Client: The target is an (R)-hydratase from Alphaproteobacteria: MGIDGQKAIAEFRITHAEMDVFRALSGDTNPIHDESDYPRRHGFDGAVVYGGLLVAQISRFLGTRLPGPGCVERSITLRYRAPLYVGEPARLIVEVVHANEGLGLVDMKLRIESGSRRIAEGEAAAMLARERVLVEA

The starting antibody Fv is: VH: QVQLVQSGAEVKKPGSSVKVSCKASGYRFNYYAISWVRQAPGQGLEWMGRIFPYGGETNYAQKFQGRVTITADKSTSTAYMELSSLRSEDTAVYYCAREKTSSLVENDGEYWGQGTTVTVSS VL: QSVLTQPPSASGTPGQRVTISCSGSSSNIGIFTVNWYQQLPGTAPKLLIYDDNKRPRGVPDRFSGSKSGTSASLAISGLQSEDEADYYCAAWDDDLDAGVFGGGIKLTVL

The predicted pose of the binder on its target:
């Protein structure tokens, strides 16, 4: 039962509550993330979602949906193409482009979109969960 | 306490329109989609459409395309569903629901209004 | 003619395990998560399972969801008389750009 070629989509949005938690957790006080006039004075339409919160969405997806529980993330590469704003609906699209079941390796393409806007794109690699066989003495 | 309170029951004639309101409280209205679902007597659930209040983007089931309009008033935290050219088969209970979001924090549940009975008869 | 197909009814006796099915396609269940709803007579539907297999707070762990390919299942273990209700599966459909429900299953507890 391979996962090679599987595609899955998660819809999400980032709220102010998540922004506040990430600010406290990370210490990232860059004012482009503030609910203030600063982002608009610097060419943004509002508070810009932390790139780290987009990675958090990817991490949750990988660990819960595809490849799913027990997987070990080996790498996540994400390239940001456009800002995502707080409250905007978004889609994370994940496609398995290669799976080696013998070695337990999975390579995936990632894309994050909001409507027609490409927010981010990239890749992920993970190891599949393996059961360990108890060794008889 | 998240609440969705819908407008009262309506009796309508064929060919008229109905506009049902759904007033939300207890959360940040702009950040959660509101969907509309109806149920005719003795029948199953039927998805009608949804709105994202933040940007006003909507999705409509093809069956209702051209007859349904879903709007949101951010200043009053109220969503509306208007169904035009009513027929007797539009007799149903109409529900609004706040969709669960993929939030990493609390208060991300799904909440339903009490329902609004619309009766279409001549 | 629901986009998602459910049998019209199911039954069980108290204490049994009952499985309720939902069949979809590659445009809905195959790529989007499945929600399950319980509807008691005369009430609004209640979210029972989200994201294929997760329970909201307050839903007993005897309710469980699963998905394989384009099909989903709701399992109820330790069946109780209050579980007598209508059950609906739901998902987003990418071709229709809309939410879709199953036709519903009336569960009778004998």
């Amino acid at each position: 039962m391979g996962i090679d070629g599987q595609k899955a989509i998660a819809e999400f949005r980032i709220t102010h509550a998540e922004m506040d938690v990430f600010r406290a957790l990370s210490g990232d006080t860059n004012p482009i993330h503030d609910e203030s006039d600063y982002p608009r004075r610097h060419g943004f339409d509002g508070a810009v979602v932390y790139g780290g919160l987009l990675v958090a969405q990817i991490s949750r997806f990988l660990g819960t949906r595809l490849p799913g529980p027990g997987c070990v993330e080996r790498s996540i590469t994400l390239r940001y193409r456009a800002p995502l704003y707080v409250g905007e609906p978004a889609r994370l699209i994940v496609e398995v482009v290669h799976a080696n079941e013998g070695l337990g390796l999975v390579d995936m393409k990632l894309r994050i979109e909001s409507g027609s806007r490409r927010i981010a794109e990239g890749e992920a690699a993970a190891m599949l969960a393996r059961e360990r066989v108890l060794v008889e003495a | 306490q998240v609440q969705l309170v819908q407008s009262g029951a309506e009796v309508k004639k064929p060919g008229s329109s109905v506009k049902v309101s759904c007033k939300a409280s207890g959360y940040r209205f702009n950040y959660y989609a509101i969907s509309w679902v109806r149920q005719a007597p003795g029948q199953g659930l039927e998805w009608m459409g949804r709105i994202f209040p933040y940007g006003g983007e909507t999705n409509y089931a093809q069956k209702f395309q051209g007859r349904v309009t879903i709007t949101a008033d951010k200043s009053t935290s109220t969503a509306y569903m208007e169904l035009s050219s009513l027929r007797s088969e539009d007799t149903a209970v109409y529900y609004c629901a706040r969709e669960k979001t993929s939030s990493l924090v609390e208060n991300d549940g799904e909440y339903w209004g009490q329902g609004t009975t619309v009766t279409v008869s001549s | 003619q629901s986009v998602l197909t459910q049998p019209p009814s199911a039954s069980g006796t108290p204490g049994q395990r009952v499985t309720i099915s939902c069949s979809g396609s590659s445009s809905n269940i195959g790529i989007f998560t499945v929600n399950w709803y319980q509807q008691l007579p005369g009430t609004a539907p209640k979210l029972l399972i989200y994201d294929d297999n997760k329970r909201p707070r307050g839903v007993p762990d005897r309710f469980s969801g699963s998905k394989s390919g384009t099909s989903a299942s709701l399992a109820i273990s330790g069946l109780q008389s209050e579980d007598e209700a209508d059950y609906y599966c739901a998902a987003w459909d990418d071709d229709l750009d809309a939410g879709v429900f199953g036709g519903g299953i009336k569960l009778t507890v004998l």

How does it sit?

Consultant: All structures and binding outcomes here are computer predictions, not measurements. Numbering is sequential along each chain; H: and L: mark the heavy and light chains, and target residues have no prefix.

CDR-H1 rests against H16, CDR-H2 covers the G87–P89 loop, and CDR-H3 reaches the helical residues E18 and R60. CDR-L1 meets a strand at I9, while salt bridges join H:R50 to E11 and L:D94 to R91.

Client: What happens with H:T101→D and L:I31→Y?

Consultant: H:T101 in CDR-H3 grazes R13; the L:I31 backbone in CDR-L1 hydrogen-bonds to I9 and R65. This variant scores far below the start and is dropped. No reliable pose emerges to explain why.

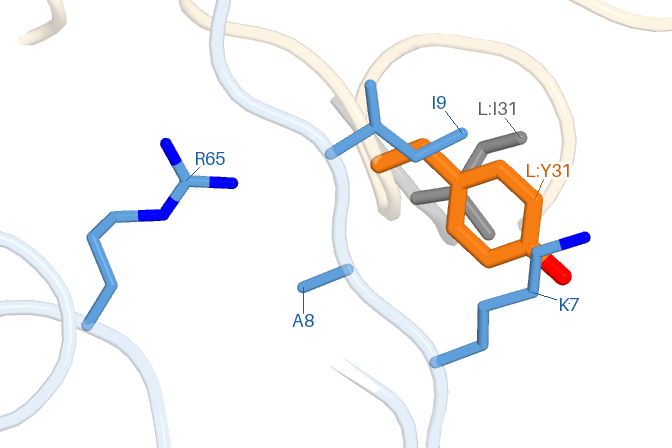
L:I31→Y, with the old side chain gray, the new one orange, and target K7, A8, I9 and R65 blue. In every panel, a dashed line is a polar contact in that particular model; the discussion ignores those that don't recur across predictions.

Client: And H:N30→T with H:Y31→D, in CDR-H1?

Consultant: H:N30 brushes R13; H:Y31 hydrogen-bonds to R13 and H16 and lies against V86 and G87. The pair is predicted to improve binding and becomes the running best. H:D31 packs against T15 and hydrogen-bonds to both backbone and side chain of H16, while H:T30 makes only glancing contact. A carboxylate plausibly suits this helix start, though neither mutation is isolated.

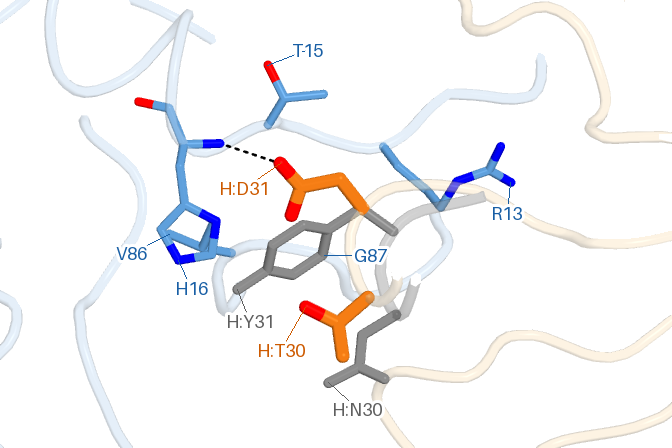
H:Y31→D and H:N30→T beside target R13, T15 and H16.

Client: What about H:S103→T and H:E106→R, in CDR-H3?

Consultant: The H:S103 backbone hydrogen-bonds to R60, and H:E106 skims T15 and A17. The variant is inferior by the score. H:T103 bonds to E18 instead, and H:R106 finds no stable partner; losing the R60 bond may contribute.

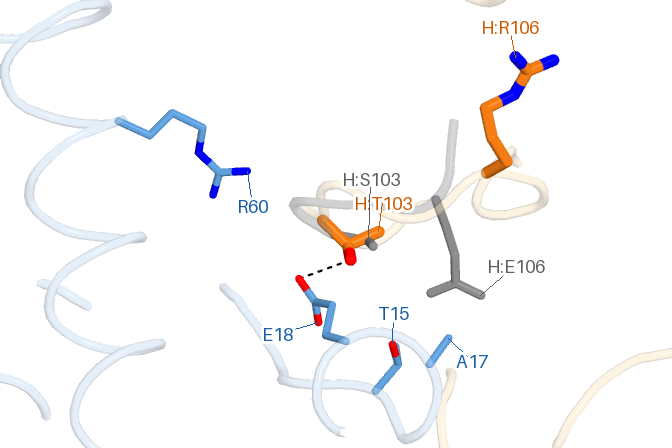
H:S103→T and H:E106→R near target T15, A17, E18 and R60.

Client: H:L104→F with L:W92→L?

Consultant: H:L104 bonds to E18 through its backbone and leans on A56, Q57 and R60; L:W92 in CDR-L3 grazes E11 and R91. The pair is predicted to be neutral and is not kept. H:F104 lies against E18 and V21, and L:L92 against E11, perhaps offsetting lost CDR-H3 hydrogen bonds to R60.

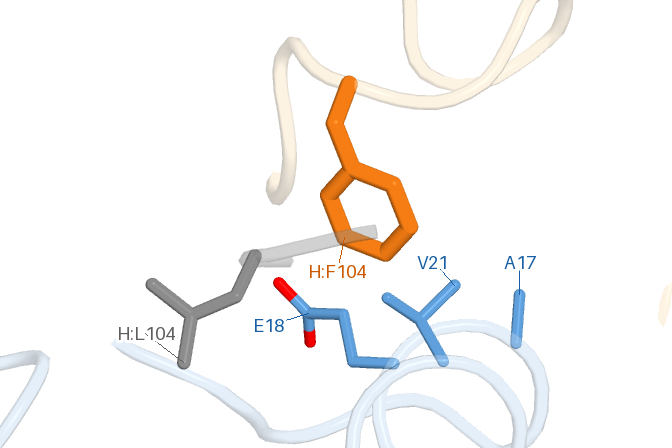
H:L104→F near target A17, E18 and V21, with the old binder overlaid on the new pose.

Client: And H:Y54→R alone, in CDR-H2?

Consultant: H:Y54 rests on Y85, G87 and E88. The variant scores above the running best and replaces it. Arginine keeps that packing, adding an E88 salt bridge and hydrogen bonds to the D45 and V86 backbones, which probably outweigh repulsion from nearby R40.

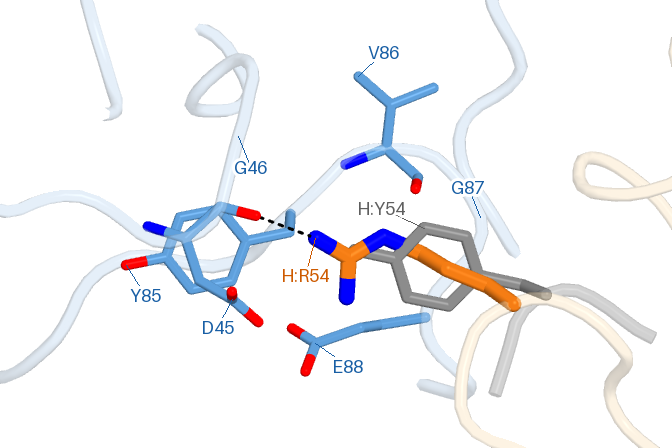
H:Y54→R among target D45, Y85, V86 and E88.

Client: What does H:D31→S do?

Consultant: H:D31 holds T15 and H16. The mutation is predicted to impair binding greatly. The pose shifts, leaving serine against G87 and taking H:R28 off H16, which suggests that aspartate anchors this loop.

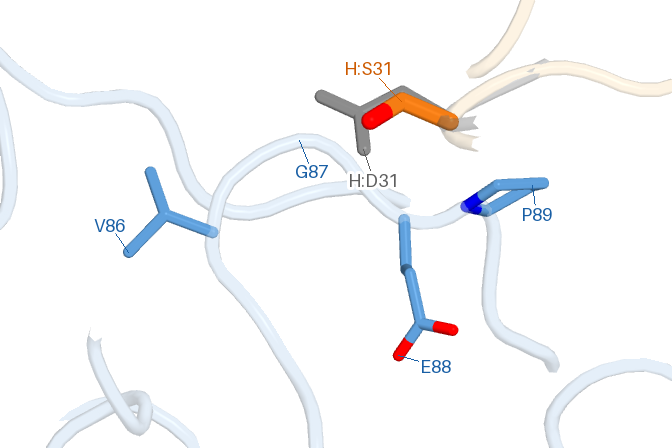
H:D31→S near target V86–P89, with the old binder overlaid on the new pose.

Client: How about H:R54→Y with L:K54→I?

Consultant: H:R54 bonds to D45, V86 and E88; L:K54 in CDR-L2 sits near the similarly charged R60. The combination is predicted to be deleterious. Tyrosine contacts only G87, and isoleucine has no lasting contact, so arginine's lost bonds are a plausible cause.

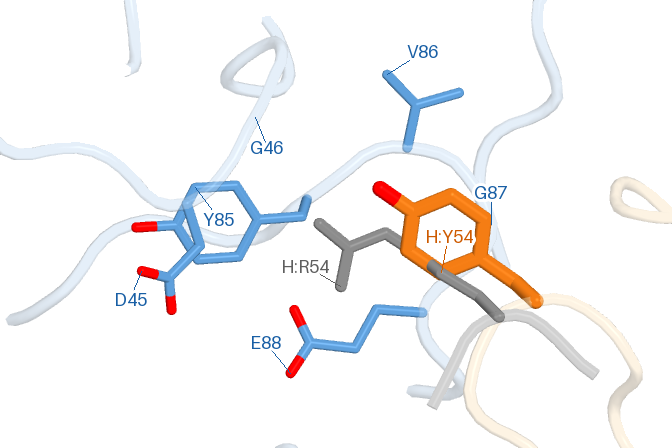
H:R54→Y beside target D45, V86, G87 and E88.

Client: And H:R28→Y with L:K54→I?

Consultant: H:R28 in CDR-H1 touches H16 and forms a salt bridge with E35; L:K54 still neighbours R60. This variant is superior by the score, so both mutations carry forward. H:Y28 keeps the H16 packing without the bridge, and L:I54 stays off the target. Less repulsion at R60 may help, but neither mutation is tested alone.

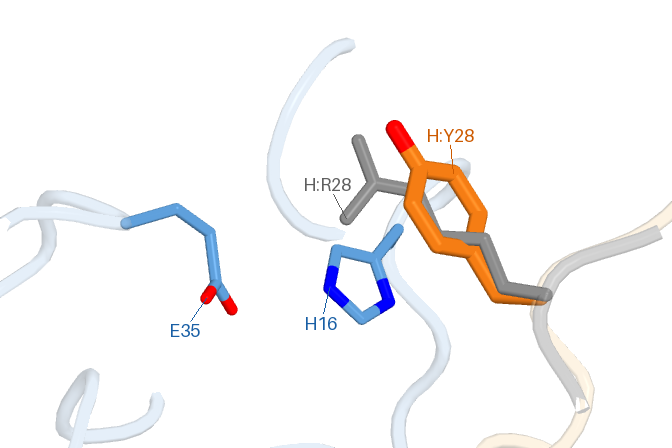
H:R28→Y with target H16 and E35.

Client: What about H:R54→Y by itself?

Consultant: Here H:R54 bonds to the D45 and V86 backbones but lacks the E88 salt bridge. The variant scores level with the running best, and arginine stays. Tyrosine lies along Y85–E88. Arginine's earlier advantage may therefore depend on that bridge.

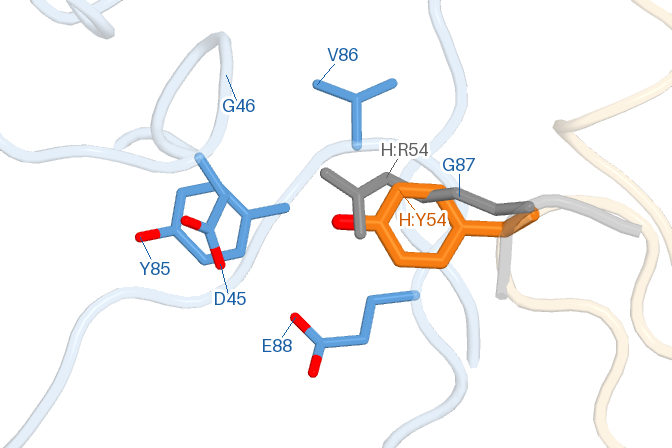
H:R54→Y alongside target D45 and Y85–E88.

Client: And H:T101→E, H:S102→N and H:L104→F together?

Consultant: H:T101 hydrogen-bonds to the R13 backbone and H:S102 to Q57, while H:L104 contacts E18, A56, Q57 and R60. The trio is predicted to be beneficial and becomes the running best. H:E101 adds an R13 salt bridge and F12 packing, H:N102 hydrogen-bonds to R60, and H:F104 extends to L53. Charge pairing and fuller packing could both contribute.

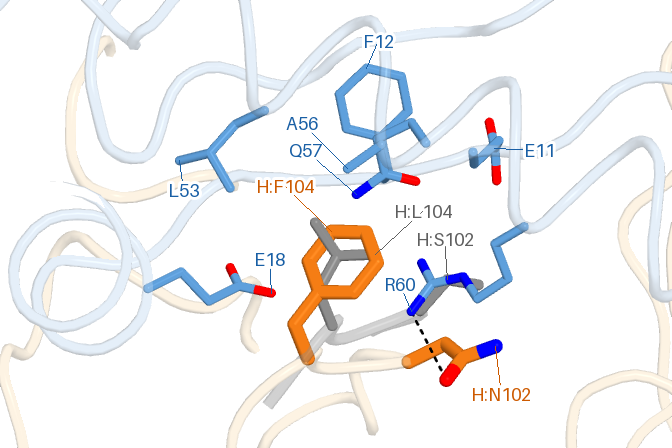
H:L104→F and H:S102→N near target E18, L53, Q57 and R60.

Client: L:D94→Q, in CDR-L3?

Consultant: L:D94 pairs with the charge of R91. Predicted binding is essentially unchanged, and aspartate stays. Glutamine loses the bridge and merely brushes K7 and I9, so that bridge seems dispensable.

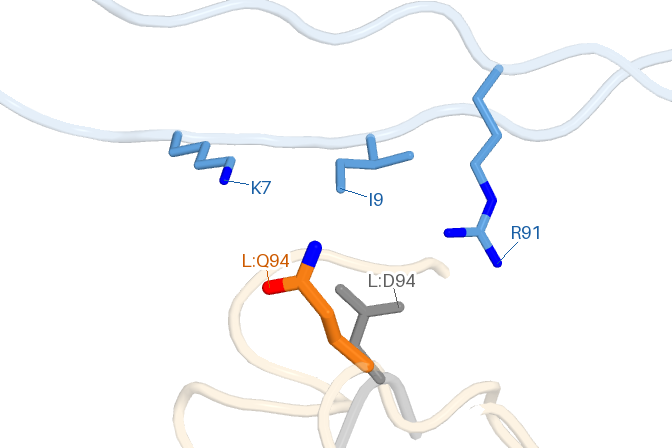
L:D94→Q with target K7, I9 and R91.

Client: What of H:R54→Y plus H:E101→L?

Consultant: H:R54 bonds to D45 and V86, and H:E101 to R13. The variant is far inferior by the score. Both replacements still pack but lose those bonds. Since H:R54→Y alone is neutral in an earlier design, suspicion falls on leucine, which cannot pair with the R13 charge.

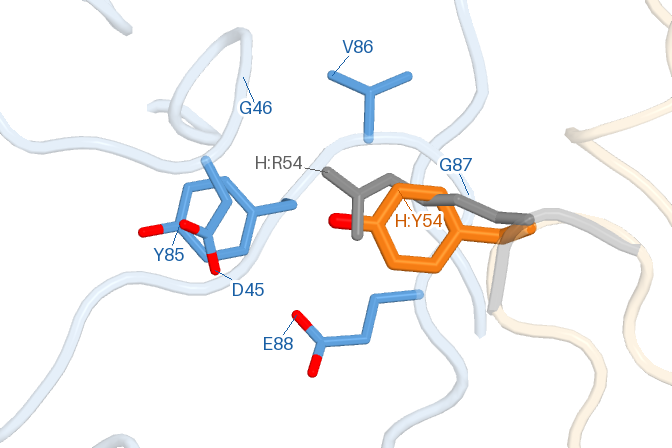
H:R54→Y near target D45, Y85, G87 and E88.

Client: H:F52→K with L:F32→I?

Consultant: H:F52 in CDR-H2 lies against R13 and P89; L:F32 in CDR-L1 covers I9, E11 and R91. The pair is predicted to be strongly deleterious. Lysine retains only P89, and isoleucine only I9. Broad rings probably fill these surfaces better, though the blame cannot be divided.

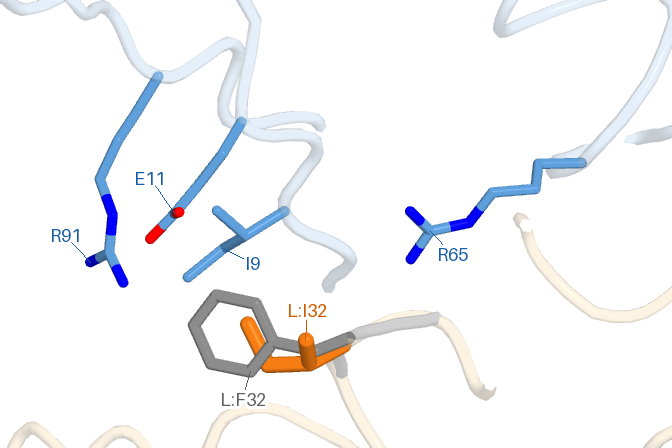
L:F32→I beside target I9, E11 and R91.

Client: And H:D31→I, L:G30→E and L:I31→E?

Consultant: H:D31 bonds to R13 and H16, L:G30 skims K7, and the L:I31 backbone bonds to I9 and R65. This variant scores far below the running best. Its pose is too uncertain to interpret, although isoleucine cannot supply aspartate's side-chain hydrogen bonds.

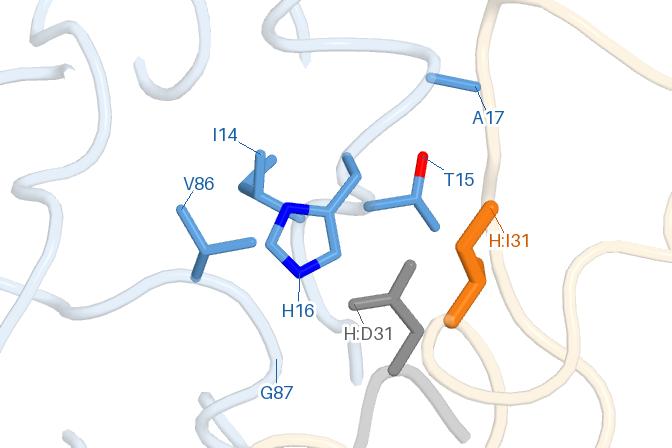
H:D31→I near target T15, H16 and G87.

Client: What about H:D31→T with H:N102→G?

Consultant: H:D31 engages R13, T15 and H16, while H:N102 holds R60. Together the mutations are predicted to impair binding severely. Threonine touches T15 and G87 without hydrogen bonds, and glycine only grazes E18. A new L:D51–R60 salt bridge apparently cannot compensate.

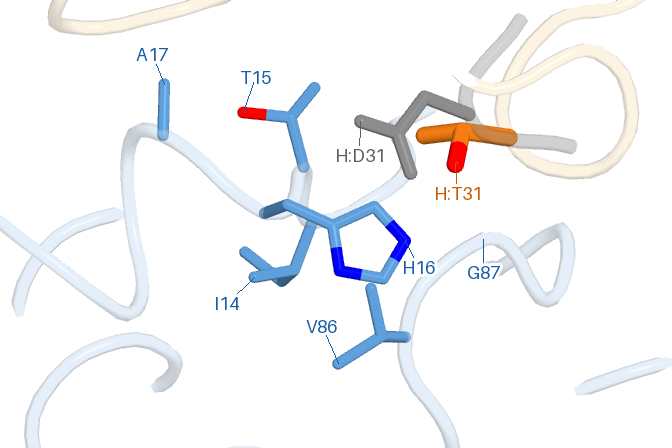
H:D31→T beside target T15, H16 and G87.

Client: And H:R54→W with H:S103→K?

Consultant: H:R54 bonds to D45 and V86; H:S103 lightly touches E18 and R60. The variant scores below the running best. Tryptophan keeps the V86 bond, and lysine bonds to R13 and forms a salt bridge with E18. However, H:N102 loses a hydrogen bond to R60 and H:F104 its bond to E18, suggesting that CDR-H3 is disturbed.

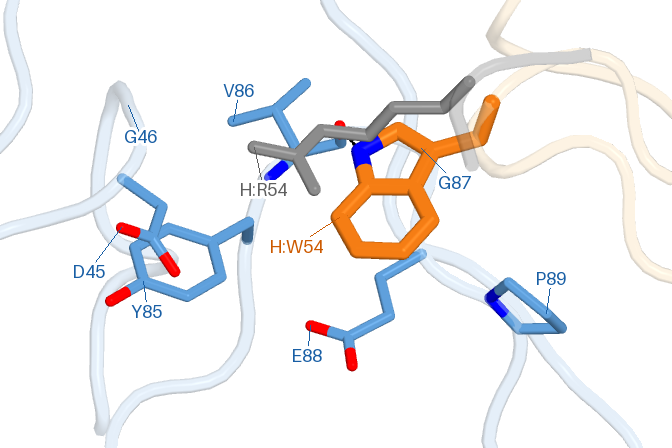
H:R54→W among target D45 and Y85–P89.

Client: Which design comes out best overall?

Consultant: The one carrying H:R28→Y, H:N30→T, H:Y31→D, H:Y54→R, H:T101→E, H:S102→N, H:L104→F and L:K54→I. It scores far above the start, with a confidently modelled interface: VH: QVQLVQSGAEVKKPGSSVKVSCKASGYYFTDYAISWVRQAPGQGLEWMGRIFPRGGETNYAQKFQGRVTITADKSTSTAYMELSSLRSEDTAVYYCAREKENSFVENDGEYWGQGTTVTVSS VL: QSVLTQPPSASGTPGQRVTISCSGSSSNIGIFTVNWYQQLPGTAPKLLIYDDNIRPRGVPDRFSGSKSGTSASLAISGLQSEDEADYYCAAWDDDLDAGVFGGGIKLTVL

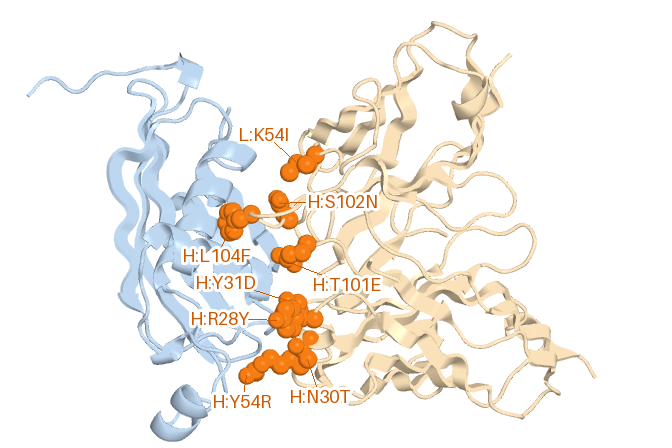
The final complex, with the target pale blue, the binder pale orange and mutated side chains as orange spheres.

Client: So what does this target want?

Consultant: Most clearly, the predictions favor aspartate at H:31, hydrogen-bonding to H16. From combined mutations, they also favor glutamate at H:101 against R13, asparagine at H:102 against R60, and aromatic rings at H:52 and L:32. H:104 suits a large hydrophobic side chain near A56 and Q57. At H:54, arginine matches or beats tyrosine, depending on context, while L:94 tolerates losing its charge.

They argue against replacing H:D31, giving up those rings, or trading CDR-H3 hydrogen bonds to R60 for new E18 contacts. Enlarging H:S103 or replacing L:I31 also looks risky, though neither change is tested alone.